Designing a minibinder for pikachurin

The starting design is an 82-residue helical minibinder with no reliably predicted position on its target, a laminin G-like domain of human pikachurin. All structures and binding effects here are computed predictions, not experimental findings.

Target sequence: IEIPQFIGRSYLTYDNPDILKRVSGSRSNVFMRFKTTAKDGLLLWRGDSPMRPNSDFISLGLRDGALVFSYNLGSGVASIMVNGSFNDGRWHRVKAVRDGQSGKITVDDYGARTGKSPGMMRQLNINGALYVGGMKEIALHTNRQYMRGLVGCISHFTLSTDYHISLVEDAVDGKNINTC

Starting design: QFSFDGRGAVAEARSILERLRAATSPEEVERLADRLEFLISDVAEARYILRKEGRSREFAAEFAELDRLFDEAYALIQELRQ

Each candidate is made from and compared with the parent sequence, the best design so far. Residues belong to the binder unless marked as the target's.

1. Problem: S41, in helix 2, has no dependable partners yet. What does S41A do? Solution: Predicted binding is essentially unchanged. Removing the hydroxyl leaves the binder's placement uncertain, and the starting design remains the parent sequence.

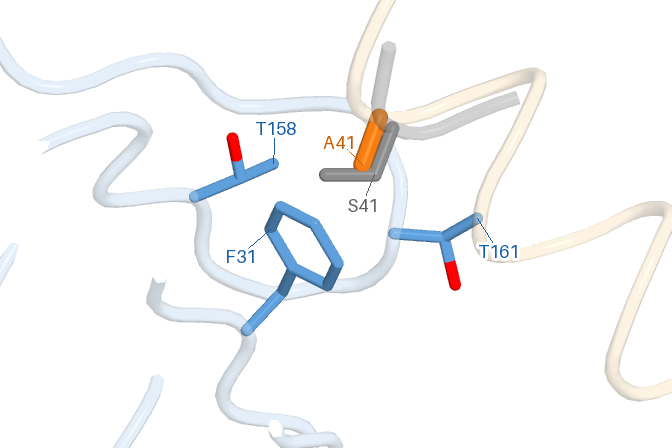
S41A near target F31, T158 and T161, with the old side chain gray, the new one orange and target residues blue. Throughout, dashed lines are the polar contacts of just the one model drawn; the text goes by what most predictions agree on, which may be fewer bonds.

2. Problem: With the binder still unplaced, what comes of F38W+I40R+E45R along helix 2? Solution: This is a far better predicted binder and becomes the parent sequence. W38 lies against target strand residues F31, R93, V94 and K95. R40 touches target T161 and forms a salt bridge with target D162, while R45 meets target H156 and H164, hydrogen-bonding to the former. A broad ring and polar partners probably anchor the helix, though no single replacement can take the credit.

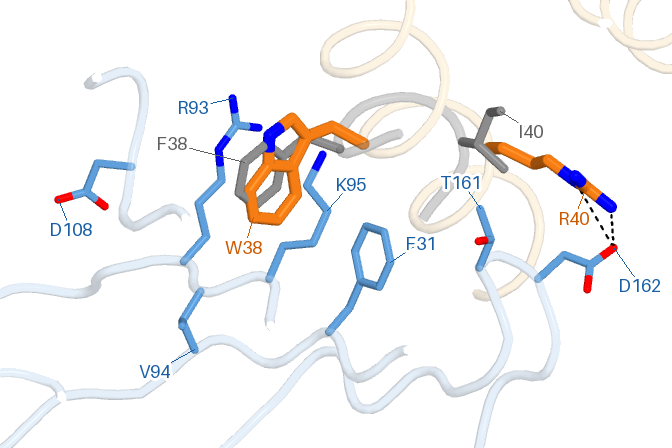
F38W+I40R with target F31, R93, V94, K95, D108, T161 and D162.

3. Problem: W38 covers the patch around target F31, R40 pairs with target D162, and Y48 touches target H164 and S166 while hydrogen-bonding to target D170. How does W38D+R40H+Y48T fare? Solution: It is predicted to impair binding greatly. D38 forms salt bridges with target R93 and K95, but H40 makes none, and T48 reaches only target H164. The new charge pairs apparently cannot repay the combined losses, including two aromatic surfaces.

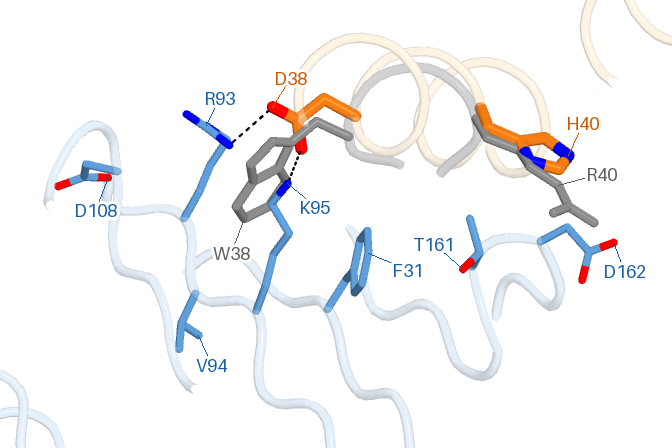
W38D+R40H with target F31, R93, K95, T161 and D162.

4. Problem: D34, in helix 2, forms salt bridges with target K95 and K104. Does the extra methylene of D34E matter? Solution: The candidate is a far poorer predicted binder. Both bridges survive, but E37 loses its own to target K95, and S41 no longer rests against target T158. The longer side chain may unsettle its neighbours.

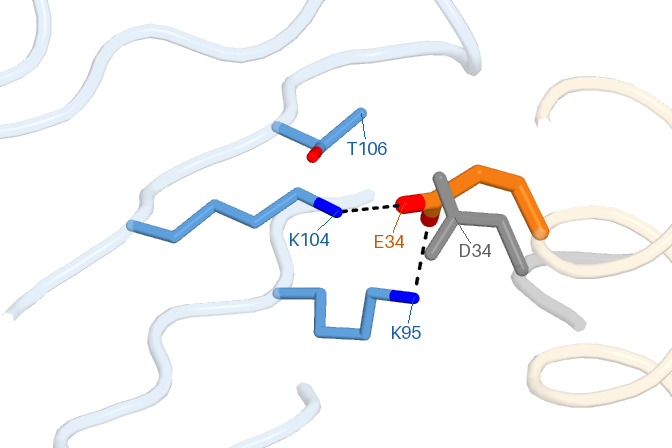
D34E with target K95, K104 and T106.

5. Problem: R45 lies against target H156 and H164. What follows from R45N? Solution: Predicted binding is greatly impaired. N45 hydrogen-bonds to both histidines, yet D34 loses its bridge to target K104, and Y48 trades its bond with target D170 for others. The shorter side chain may shift how the helix sits.

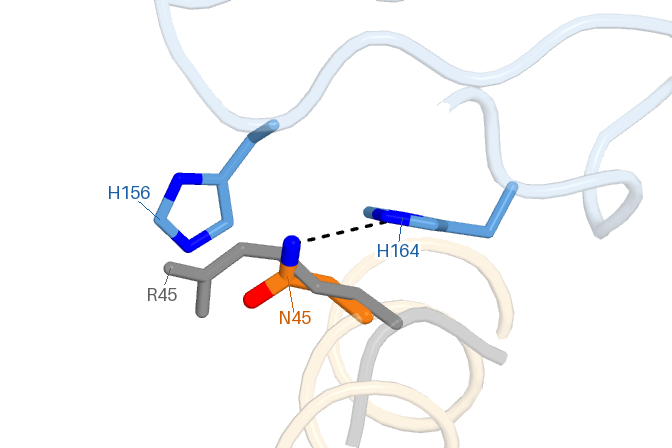
R45N with target H156 and H164.

6. Problem: W38 covers the target's F31 patch and R45 meets its histidines. What about W38F+R45K? Solution: This is probably a poorer predicted binder. It sits differently, with F38 against target S75 and P118, and K45 in a salt bridge with target D56. Keeping an aromatic ring and a positive charge seems insufficient to hold this helix in place.

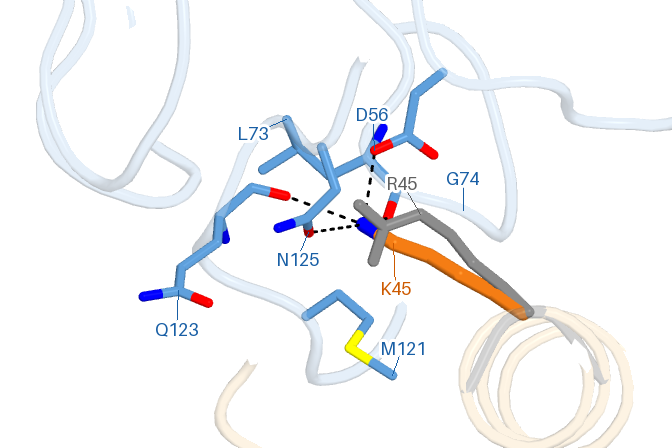
R45K, with the old binder laid onto the new pose, near target D56, L73, M121, Q123 and N125.

7. Problem: E37 touches target F31 and T161 and pairs with target K95. What if it changes alongside the previous pair, in E37L+W38F+R45K? Solution: The combination is predicted to impair binding. F38 and K45 take the same alternative site, and L37 finds no lasting partner. Since that move also occurs without E37L, the shared replacements probably drive it.

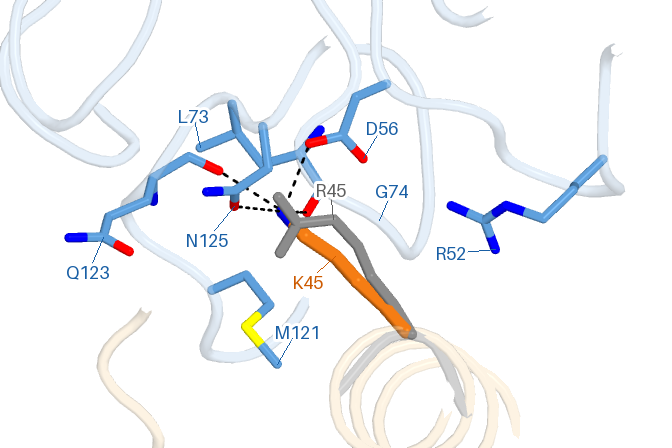
R45K, with the old binder laid onto the new pose, near target R52, D56, L73, M121 and N125.

8. Problem: R40 and K52 pair with target D162 and E169 respectively, and R45 bonds to target H156. What does R40D+R45Y+K52D give? Solution: It gives a far poorer predicted binder. D40 only grazes the target, Y45 keeps the histidine contacts without the hydrogen bond, and D52 approaches target E2 and E169. Facing acids with acids likely turns attraction into repulsion.

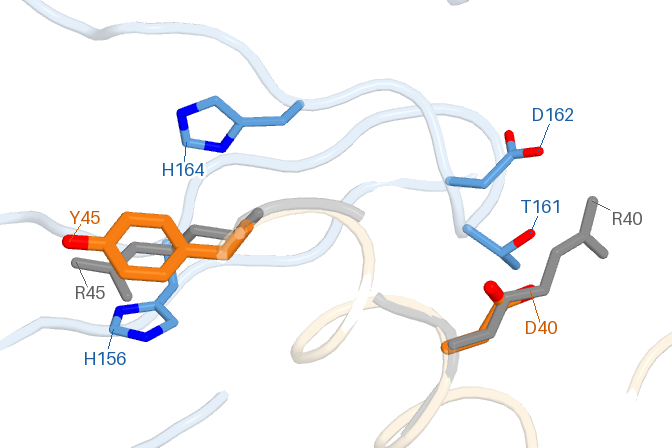
R40D+R45Y with target H156, T161, D162 and H164.

9. Problem: I49, in helix 2, touches target I1, while D71, in helix 3, has no regular target partner. How does I49Y+D71Q compare? Solution: It is predicted to improve binding and becomes the parent sequence. Y49 retains target I1 and adds packing and a hydrogen bond with target H164; F2 also reaches target I1. Q71 stays unengaged, so the tyrosine is the likelier contributor, although it is not tested alone.

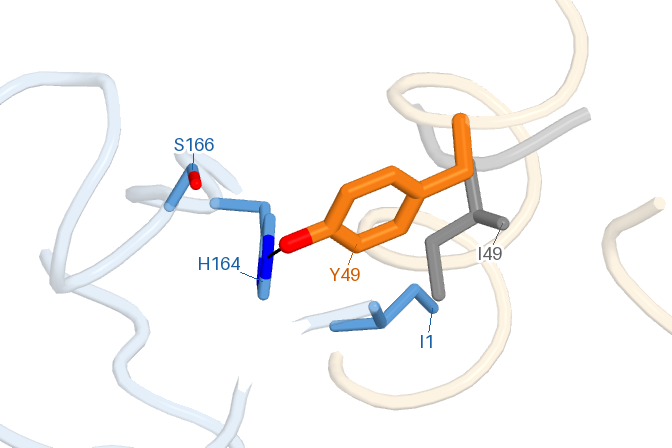
I49Y with target I1, H164 and S166.

10. Problem: W38, R40 and R45 still meet the target's F31 patch, D162 and histidines. What happens with W38F+R40K+R45E? Solution: The candidate is a poorer predicted binder. F38 and E45 keep their predecessors' partners, but K40 loses target D162, and Y48 its bond to target D170. A smaller ring and an added acid near the target's acidic loop may also contribute.

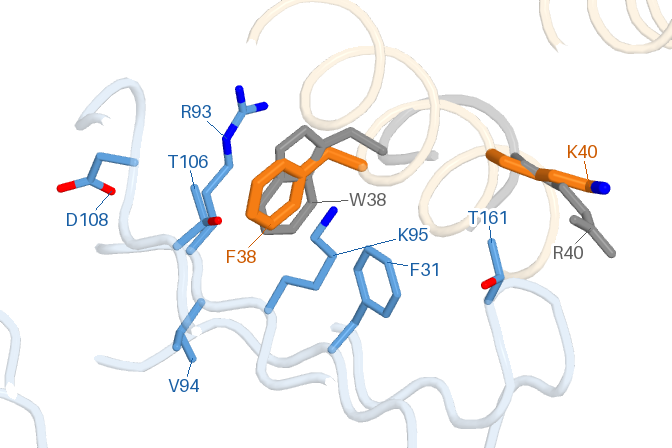
W38F+R40K with target F31, R93, V94, K95, T106 and T161.

11. Problem: R19, in helix 1, and E72 and I77, in helix 3, make no persistent target contacts. What does R19Q+E72Q+I77V change? Solution: Predicted binding stays about level, and the parent sequence is kept. Despite added contacts elsewhere, the new residues remain off the interface, which probably explains the tolerance.

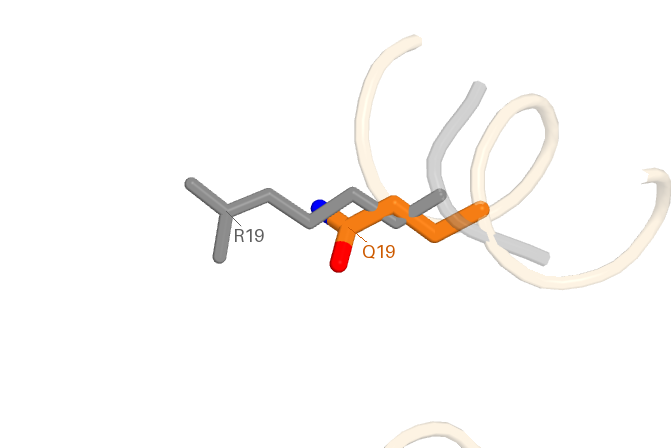
R19Q, with no target residue near enough to draw.

12. Problem: R40 pairs with target D162, and Y49 touches target I1 and H164. Where does R40H+Y49M lead? Solution: Predicted binding is about the same, so the parent sequence stays. H40 keeps its neighbours without the salt bridge, and M49 merely brushes target E2. New bridges, from E30 to target K104 and from R45 to target E2, may compensate.

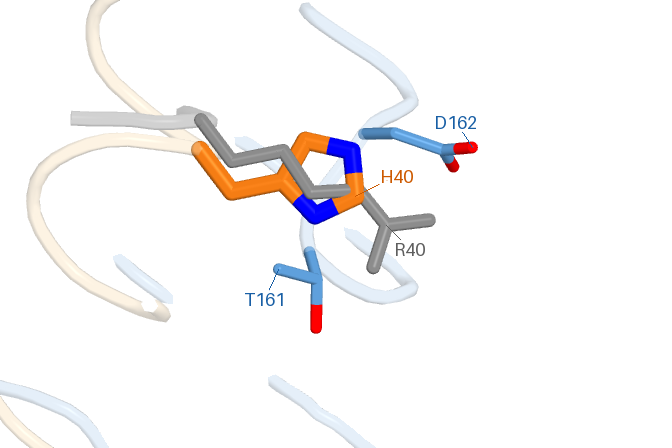
R40H with target T161 and D162.

13. Problem: E37, in helix 2, touches target F31 and T161 and bridges to target K95. What does shortening it with E37D do? Solution: The replacement is predicted to improve binding and is carried forward. D37 keeps those contacts and also nestles against target K95, while E30 gains a bridge to target K104. The shorter acid seems to fit the spacing better.

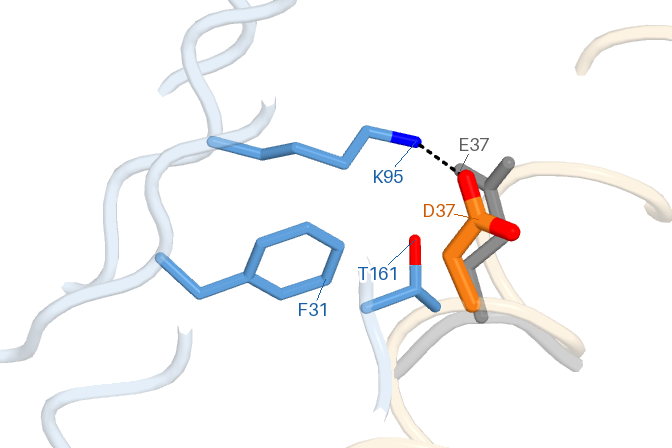
E37D with target F31, K95 and T161.

14. Problem: W38 spans target F31, R93, V94 and K95, and R45 bonds to target H156. How does W38Y+R45Y perform? Solution: It is a poorer predicted binder. Y38 gains hydrogen bonds to the target's backbone but loses target V94, and Y45 touches target H156 without bonding. The new bonds may not repay the cost of shedding water and the lost interactions.

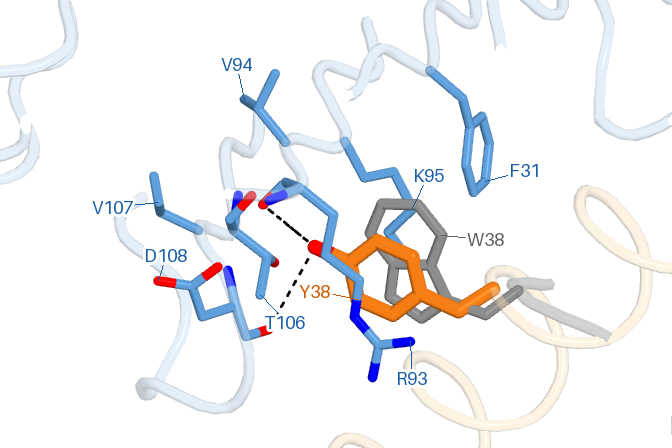
W38Y with target F31, R93, V94, K95, T106 and D108.

15. Problem: W38 covers the target's F31 patch, while R45 and Y49 share target H164. What if W38F+R45E+Y49I restores their starting identities? Solution: Predicted binding is greatly impaired. F38 and E45 retain the local partners, but I49 loses target H164, and F2 and D37 lose packing. Several losses along the interface probably add up.

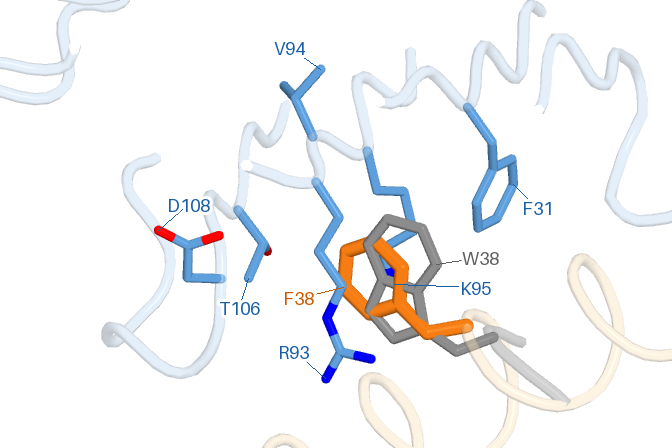
W38F with target F31, R93, V94, K95 and T106.

16. Problem: D34 still bridges target K95 and K104. What is the effect of D34Q? Solution: It is predicted to impair binding. Q34 touches target T106 and hydrogen-bonds to the backbone of target D108, but both bridges vanish. Together with D34E, this suggests that charge and length both matter here.

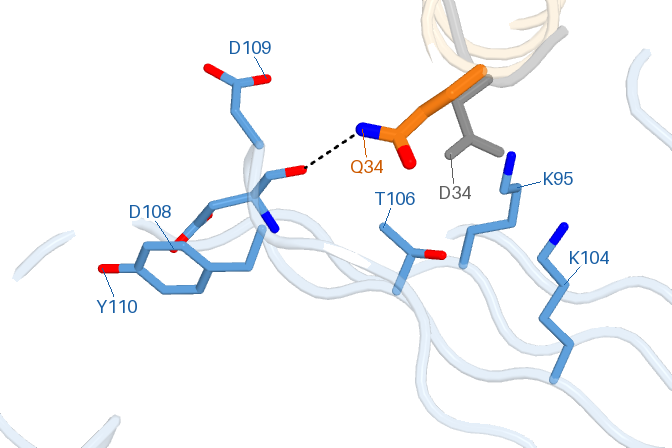
D34Q with target K95, K104, T106 and D108.

The best design is candidate 13, a far better predicted binder than the start, with a confidently modelled interface. It carries E37D+F38W+I40R+E45R+I49Y+D71Q.

Final sequence: QFSFDGRGAVAEARSILERLRAATSPEEVERLADRLDWLRSDVARARYYLRKEGRSREFAAEFAELDRLFQEAYALIQELRQ

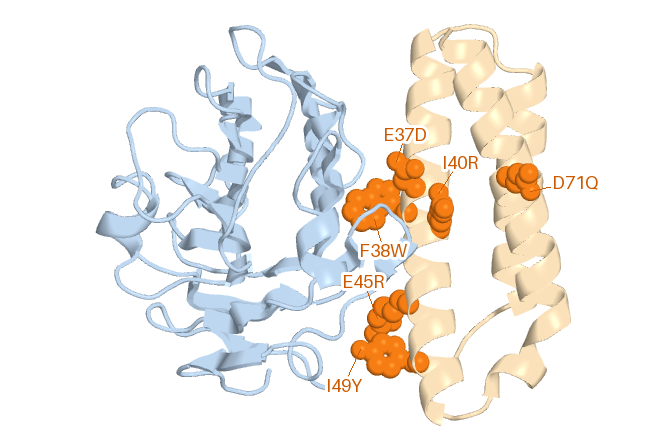
The final complex, with the target pale blue, the binder pale orange and side chains that differ from the start as orange spheres.

What does this target want? The predictions favor helix 2 lying against its strands and adjoining loops, with matching charges. Short acids at binder positions 34 and 37 suit the target's K95 and K104 region, while R40 and K52 meet target D162 and E169. They also favor tryptophan at 38 over the target's F31 patch, arginine at 45 against its histidines, and tyrosines at 48 and 49 around target H164. Single replacements support the choices at 34, 37 and 45 most directly; the others rest on combinations, and 40 and 49 together tolerate histidine and methionine.

The predictions discourage lengthening or neutralizing D34, shortening R45 to asparagine, and combinations that shrink W38 or place acids opposite the target's acids. Extra hydrogen bonds at one position are no assurance of stronger predicted binding when the rest of the helix loses its fit.